The target was a DUF4440 domain-containing protein from Roseobacteraceae.

Target sequence: MPIPSDPIAKPDEFPAALARAWNRHCGQSIAALFTEDADFVNVSGLWWQGREAIAKPHDKLLQAAAYGQTTLTPDRTRTRYLTECMAQIMCQFTLSGRMHMDGSPREIQLWMVTALLQRQKAKEWLALNAQFTGITAGSEALIAMGKITRPDHITPRDL

Starting minibinder sequence: MEEYLKDIKEIIKKAQKLEDKEIKEKIFDELEKILKDLLEKSKKKGDSPEIYKKILNLADFNEEVSVYSN

The two are predicted to dock like this:
Amino acid sequence: MPIPSDPIAKPDEFPAALARAWNRHCGQSIAALFTEDADFVNVSGLWWQGREAIAKPHDKLLQAAAYGQTTLTPDRTRTRYLTECMAQIMCQFTLSGRMHMDGSPREIQLWMVTALLQRQKAKEWLALNAQFTGITAGSEALIAMGKITRPDHITPRDL
Amino acid sequence: MEEYLKDIKEIIKKAQKLEDKEIKEKIFDELEKILKDLLEKSKKKGDSPEIYKKILNLADFNEEVSVYSN
């Protein structure tokens, strides 16, 4: 069943629009936020090119037991206009509601999304590109404390 | 049981490397059925939580590889 278009009037709306599309659990709705030839890099590093290649894996994922009840929630966002017609979006998301095969809950995931949006016409923006990165609790905690422990450092000079 | 789960894990890893997407998906679908059956049997037998969790983690791995493998 086709889902009505929900055009983005300004790039700031992209994180909420992406969350709405994900929460409909419809890969076509996700792909509709992108240009026909967009580049999408998922959280596992797979590179999908074009709307069909974006839609199909998301349809499969969001219909699977593990992800079919998930909720994507935007948090901190930043919009930077590069030109009148191009904007960079940075957005953190929380993914909740993942399940194990036996229906028991899994821990939430944190994602960082970087996207490049292009104005198609007045009050209509689409993403040319999006890259998703998973945030692990250990890595996030180490960055938040201002320290990184590396095996090749014998005496780190962090204060 | 440990040996059987090790064999399943190796099958997943080998299937991940196959070029034929249709055959890959059939293999992952069949492994999903096997892993569901193992979870049900483990629950009925009252296996330790450690054994049950190993089966569950392997089932999660199979699903993730199935979705994200190209």

All structures and binding effects here were computed rather than measured, and experiments might disagree.

Trial 1, K36N+E64K, ranked far worse than the starting binder, which remained the template, the best design so far. Binder K36 on helix 2 had rested against target M101, and binder E64 on helix 3 had formed a salt bridge with target R106. The variant could not be placed reliably, but a lysine facing that arginine would plausibly turn attraction into repulsion.

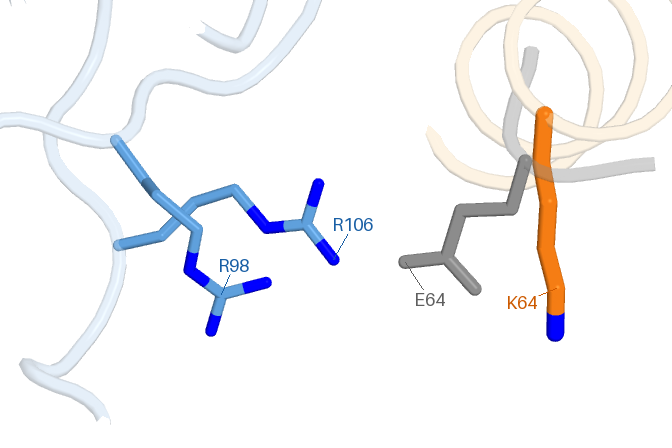
E64K beside target R98 and R106, with the old side chain in gray, the new one in orange and target residues in blue. The close-ups each come from a single predicted structure, whose polar contacts are dashed; a bond that most other predictions lack is treated as absent in the text.

In trial 2, L35W+V67M, predicted affinity fell. Binder L35 had made no stable contact, while V67 had leaned on target L61. Both replacements were larger and still hydrophobic, but without a dependable model of the complex, neither could be singled out.

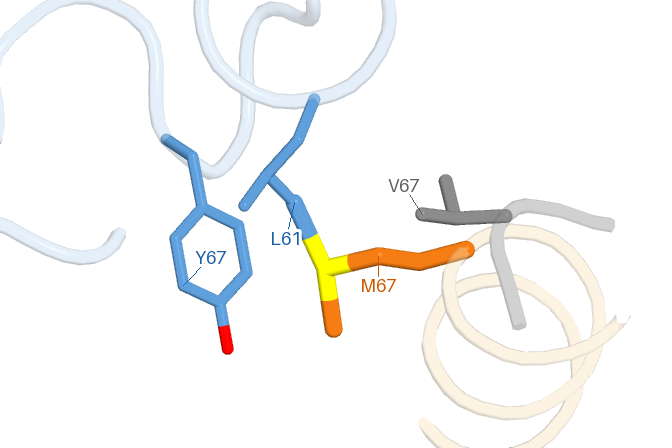
V67M near target L61 and Y67.

Trial 3, L35M+D60L, was strongly disfavored by the calculation. Binder D60 had hydrogen-bonded to target H100 and lain against target R106. A leucine side chain cannot make that bond, which suggested a greater cost than the mild change at binder position 35, although the variant's binding mode was unresolved.

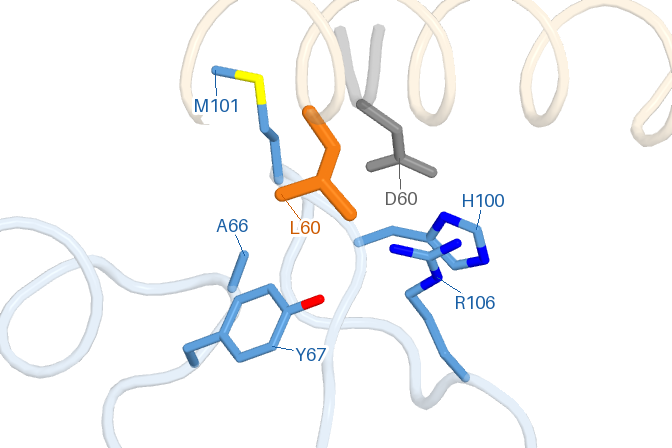
D60L among target A66, Y67, H100, M101 and R106.

For trial 4, D60I+Y68F, the predicted effect was strongly negative. Isoleucine again removed the carboxylate facing target H100, while phenylalanine took the hydroxyl off a binder ring that had touched target N42, S44 and L46. No trustworthy structure emerged, and the two effects could not be separated.

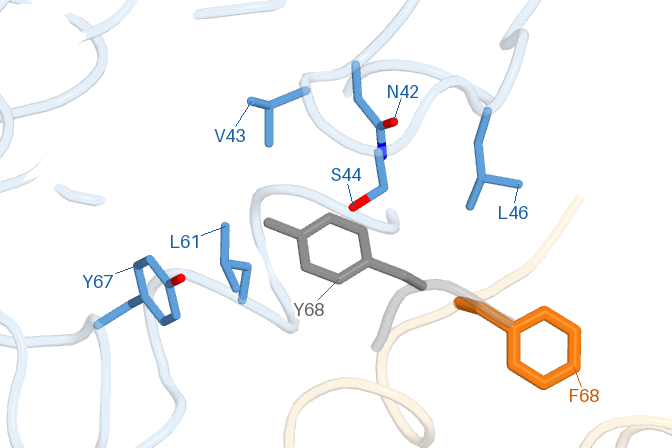
Y68F overlaid on the template's pose, near target N42, S44, L46, L61 and Y67.

Trial 5, E32L+K36L+L39K+E63Q, was expected to reduce affinity. Binder E32, K36 and L39 had all packed around target M101, and binder E63 had hydrogen-bonded to the backbone of target A66. A charge at position 39 may have suited the nonpolar methionine poorly, but with four changes and an uncertain placement this was only a guess.

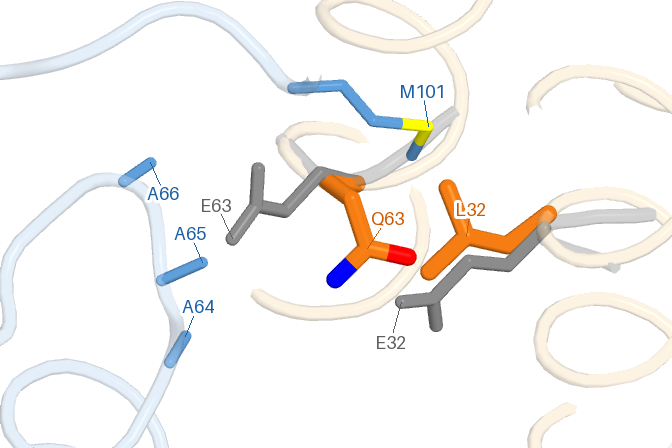
E63Q and E32L overlaid on the template's pose, with target A64, A65, A66 and M101.

Trial 6 combined E32N+A59V+Y68F+N70F and ranked worse. Binder V59 still met target M101, but binder N32 and L39 did not. The binder's F68 shifted onto target W48 and L61, and its F70 only grazed target K60. Also lost were the salt bridge from binder E25 to target K60 and the hydrogen bond from binder E63 to target A66. These losses probably outweighed the new aromatic packing.

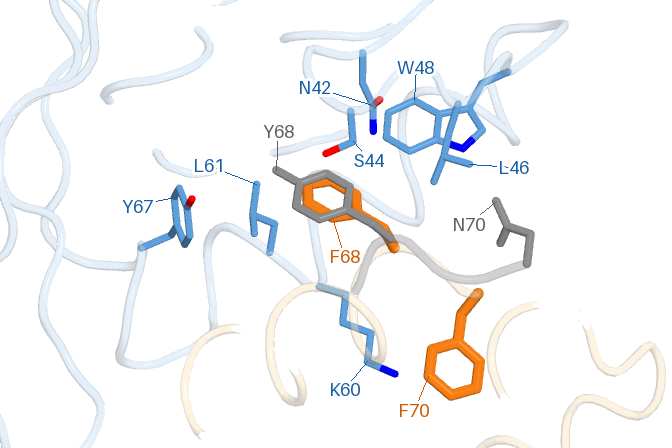
Y68F and N70F with target L46, W48, K60, L61 and neighbors.

With I34V+L35F+V67L+Y68F in trial 7, predicted affinity rose sharply. Binder F35 reached target M101, which the leucine had not steadily done. Binder L67 kept the contact with target L61 and added target K60, A64 and Y67. The ring at binder position 68 moved from target N42, S44 and L46 to the more hydrophobic V43, L61 and Y67.

Binder V34 stayed out of the interface, E64 gained packing against target Y67, and binder E63 lost its hydrogen bond. Fuller burial of two nonpolar patches was the likely benefit, though no single change could be credited. This variant became the template.

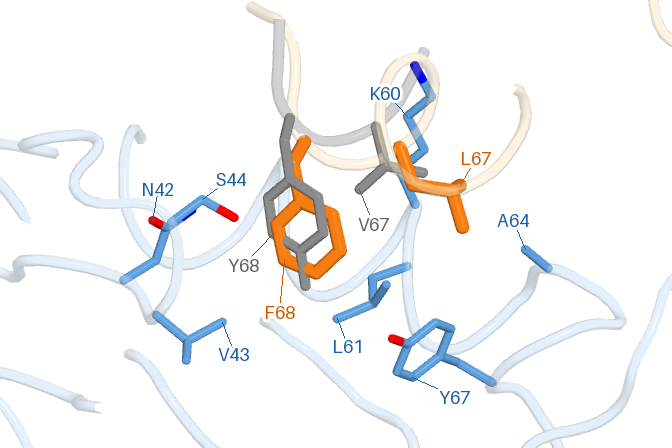
Y68F and V67L with target V43, K60, L61, A64, Y67 and neighbors.

Trial 8, E25S+D60Y+E64A+N70S, ranked far worse than the new template. Binder N70 had only skimmed the target, but the three acids had all formed salt bridges: E25 with target K60, D60 with target R106, and E64 with target R98 and R106. Removing these charge pairs probably explained why no convincing complex was found.

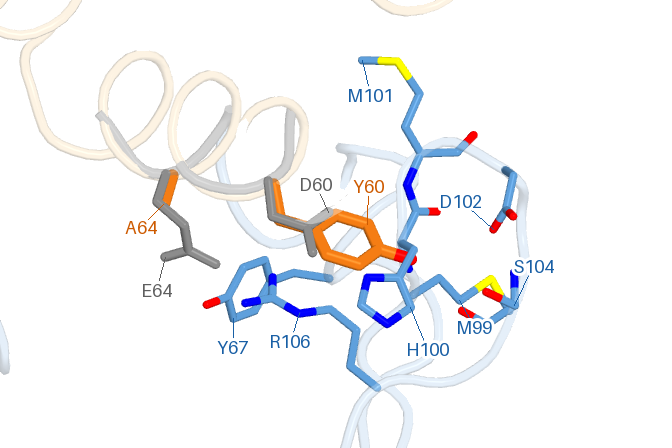
D60Y and E64A overlaid on the template's pose, near target Y67, H100, M101 and R106.

In trial 9, K9Y+K24R left predicted affinity about unchanged. Neither binder lysine had held a stable contact. Afterwards, Y9 on helix 1 merely brushed target H153 and binder R24 remained unengaged, as fitted positions outside the main interface. The changes were not kept.

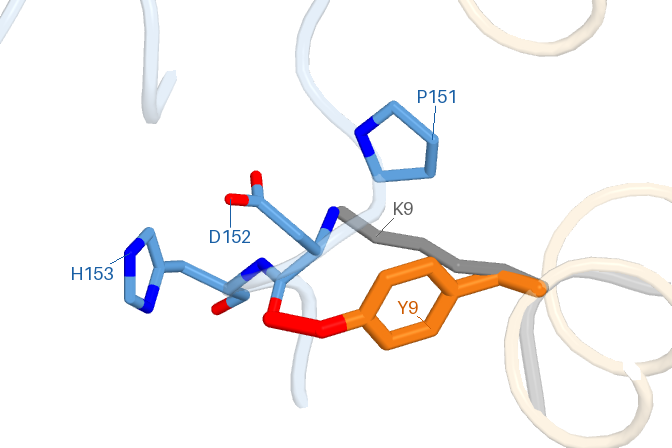
K9Y near target P151, D152 and H153, with the old binder overlaid on the new pose.

Trial 10, F35L+Y52F, was disfavored by the calculation. Returning binder position 35 to leucine gave up its contact with target M101. Without the tyrosine hydroxyl, binder F52 could not hydrogen-bond to target D102 and hardly reached it. A new bond from binder D60 to the backbone of target M101 apparently did not compensate.

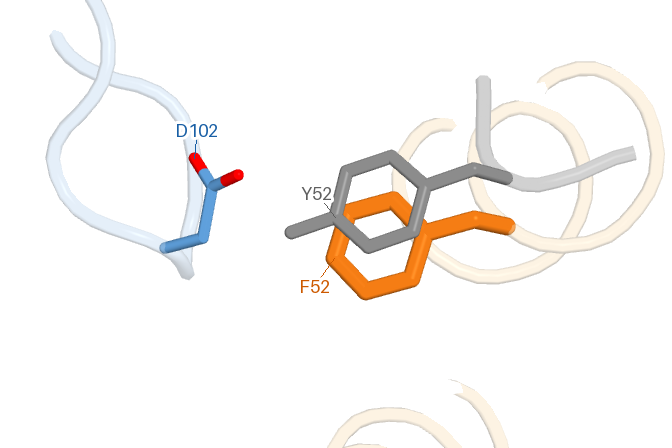
Y52F beside target D102.

For trial 11, S66A+F68N, the predicted effect was roughly neutral. Binder N68 traded the ring's packing on target V43, L61 and Y67 for a hydrogen bond to target N42 and contact with target L46. Binder A66 bonded through its backbone to target K60, which the serine had scarcely touched, while binder E25 lost its salt bridge. Gains and losses seemed to cancel, and the template stood.

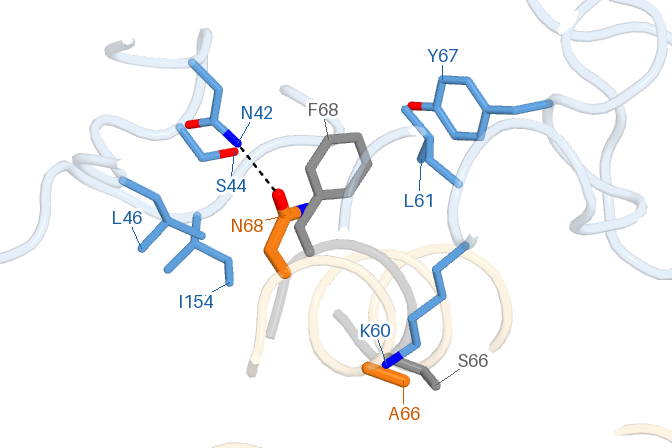
F68N and S66A with target N42, L46, K60, L61, Y67 and neighbors.

Trial 12, F35N+A59K, was expected to reduce affinity greatly. Binder F35 and A59 had flanked target M101 from helices 2 and 3. The new arrangement could not be modelled with confidence, but a polar amide and a long, charged side chain would likely make a poor lining for a methionine pocket.

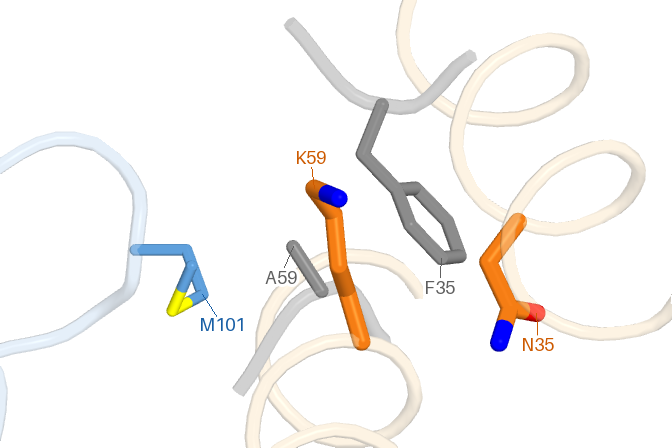
A59K and F35N around target M101.

After D60G+F68L in trial 13, predicted affinity fell steeply. Glycine left the binder no side chain to engage target H100 and R106, and may also have loosened helix 3. Leucine offered less surface than the ring that had covered target V43, L61 and Y67. Both explanations were tentative, since the variant's position on the target was unclear.

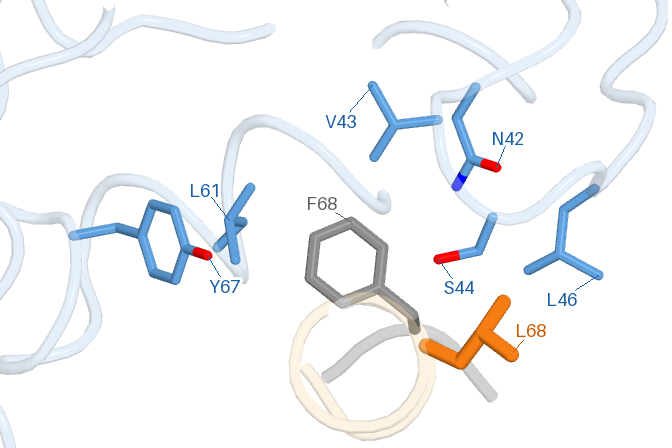
F68L near target N42, V43, S44, L46, L61 and Y67.

Trial 14, E64D+S69T, ranked better and was carried forward as the template. The shorter binder D64 retained the hydrogen bond and packing with target Y67, along with the salt bridges to target R98 and R106. Binder T69 came lightly against target S44 and L46, where serine had made no stable contact, and the backbone of binder F68 gained a hydrogen bond to target S44. The end of helix 3 may have sat more snugly, through either change or both.

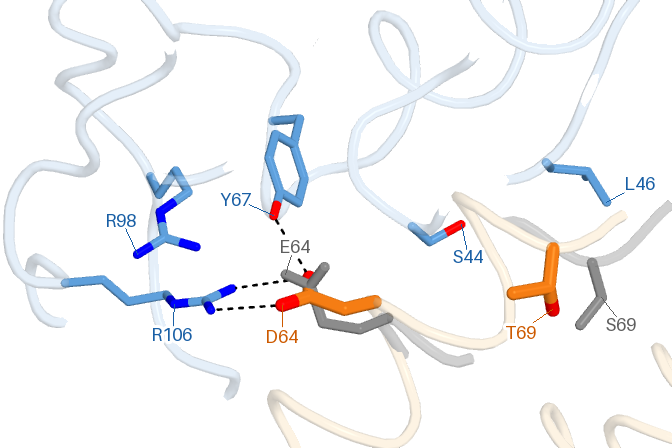
E64D and S69T with target S44, L46, Y67, R98 and R106.

Trial 15, L56W+S66N, had a strongly negative predicted effect. Binder L56 had fitted against target H100 and D102, whereas binder S66 had only a glancing contact with target K60. Tryptophan may have been too bulky beside that target loop, though there was no reliable structure to confirm a clash.

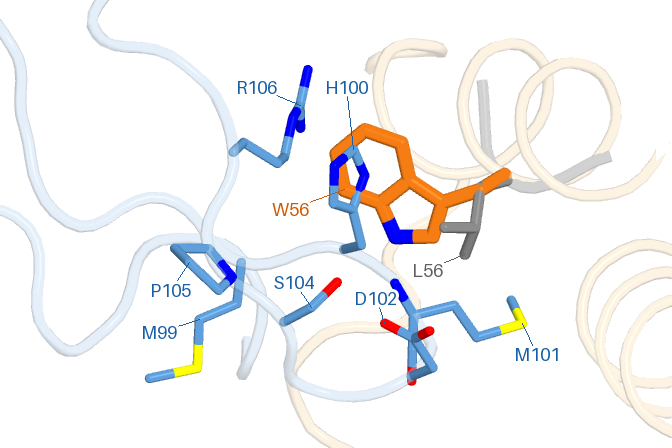
L56W overlaid on the template's pose, beside target H100, M101, D102 and neighboring loop residues.

In trial 16, Y52F+T69A ranked worse. As in trial 10, binder position 52 lost its hydrogen bond to target D102. Binder A69 still brushed target L46 but no longer S44. The backbone bond from binder F68 to target S44 disappeared, as did the packing of binder E32 on target M101. Two setbacks involving Y52F suggested that the hydroxyl mattered, although it was never removed alone.

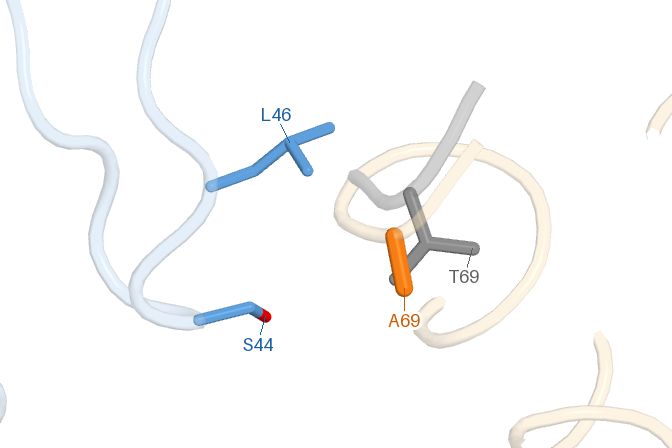
T69A near target S44 and L46.

Trial 17, Q16K+L39I, was expected to enhance affinity and became the template. Binder position 16 on helix 1 had no stable target contact before or after, and I39 sat against target M101 as leucine had. The contacts did not explain the gain.

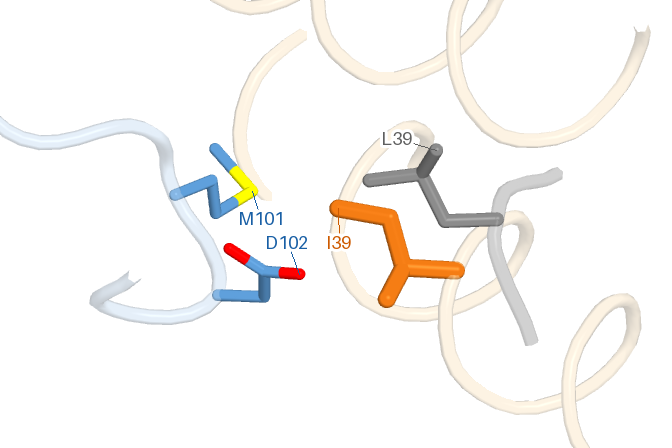
L39I beside target M101 and D102.

Trial 18, L56M+D60E, was heavily disfavored by the calculation. Binder M56 lay on target M101 instead of H100 and D102. Binder E60 kept the hydrogen bond to target H100 and added one to the backbone of target M101, but lost the salt bridge with target R106. Meanwhile binder F35, K36 and I39 all came away from the target methionine. The longer side chains may have displaced it from helix 2, despite the conservative chemistry of both changes.

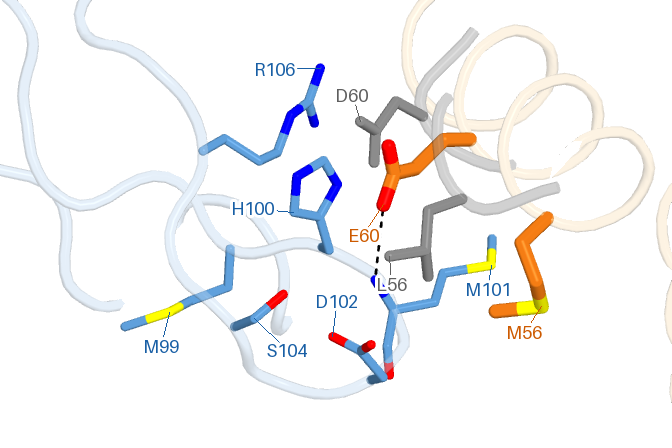
D60E and L56M with target M99, H100, M101, D102, S104 and R106.

The best design overall came from trial 17. It carried Q16K+I34V+L35F+L39I+E64D+V67L+Y68F+S69T, ranked far better than the start, and had a confidently predicted interface.

Final sequence: MEEYLKDIKEIIKKAKKLEDKEIKEKIFDELEKVFKDLIEKSKKKGDSPEIYKKILNLADFNEDVSLFTN

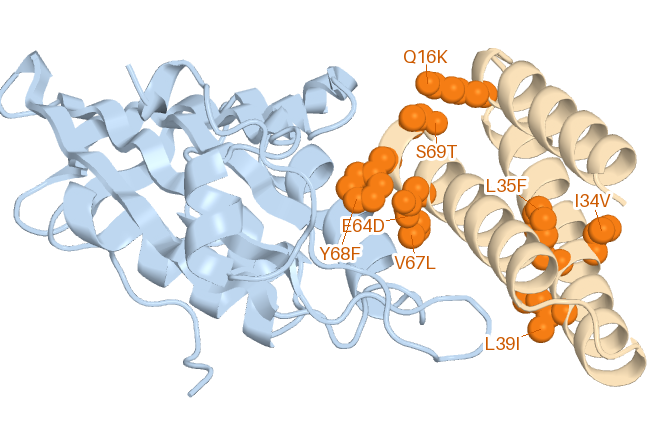
The whole final complex, with the target in pale blue, the binder in pale orange and side chains that differ from the start as orange spheres.

The predictions favored a binder that covered two nonpolar patches. Binder F35, I39, A59 and K36 surrounded target M101, while binder L67 and F68 covered target V43, L61, A64 and Y67. Position 68 allowed some freedom, since a hydrogen-bonding asparagine was tolerated alongside S66A.

They also favored acids opposite the target's basic residues: binder E25 for target K60, binder D60 for target H100 and R106, and binder D64 for target R98 and R106. Binder Y52 supplied a hydroxyl to target D102, binder K53 hydrogen-bonded to target H100, and binder L56 packed against both.

The changes to avoid, judging from combinations that ranked worse, were removing or reversing those negative charges, putting polar side chains at binder positions 35, 39 or 59, dropping the Y52 hydroxyl, and lengthening or enlarging L56. Above all, the predictions favored keeping binder D60, as every variant that replaced it, even with glutamate, ranked far worse.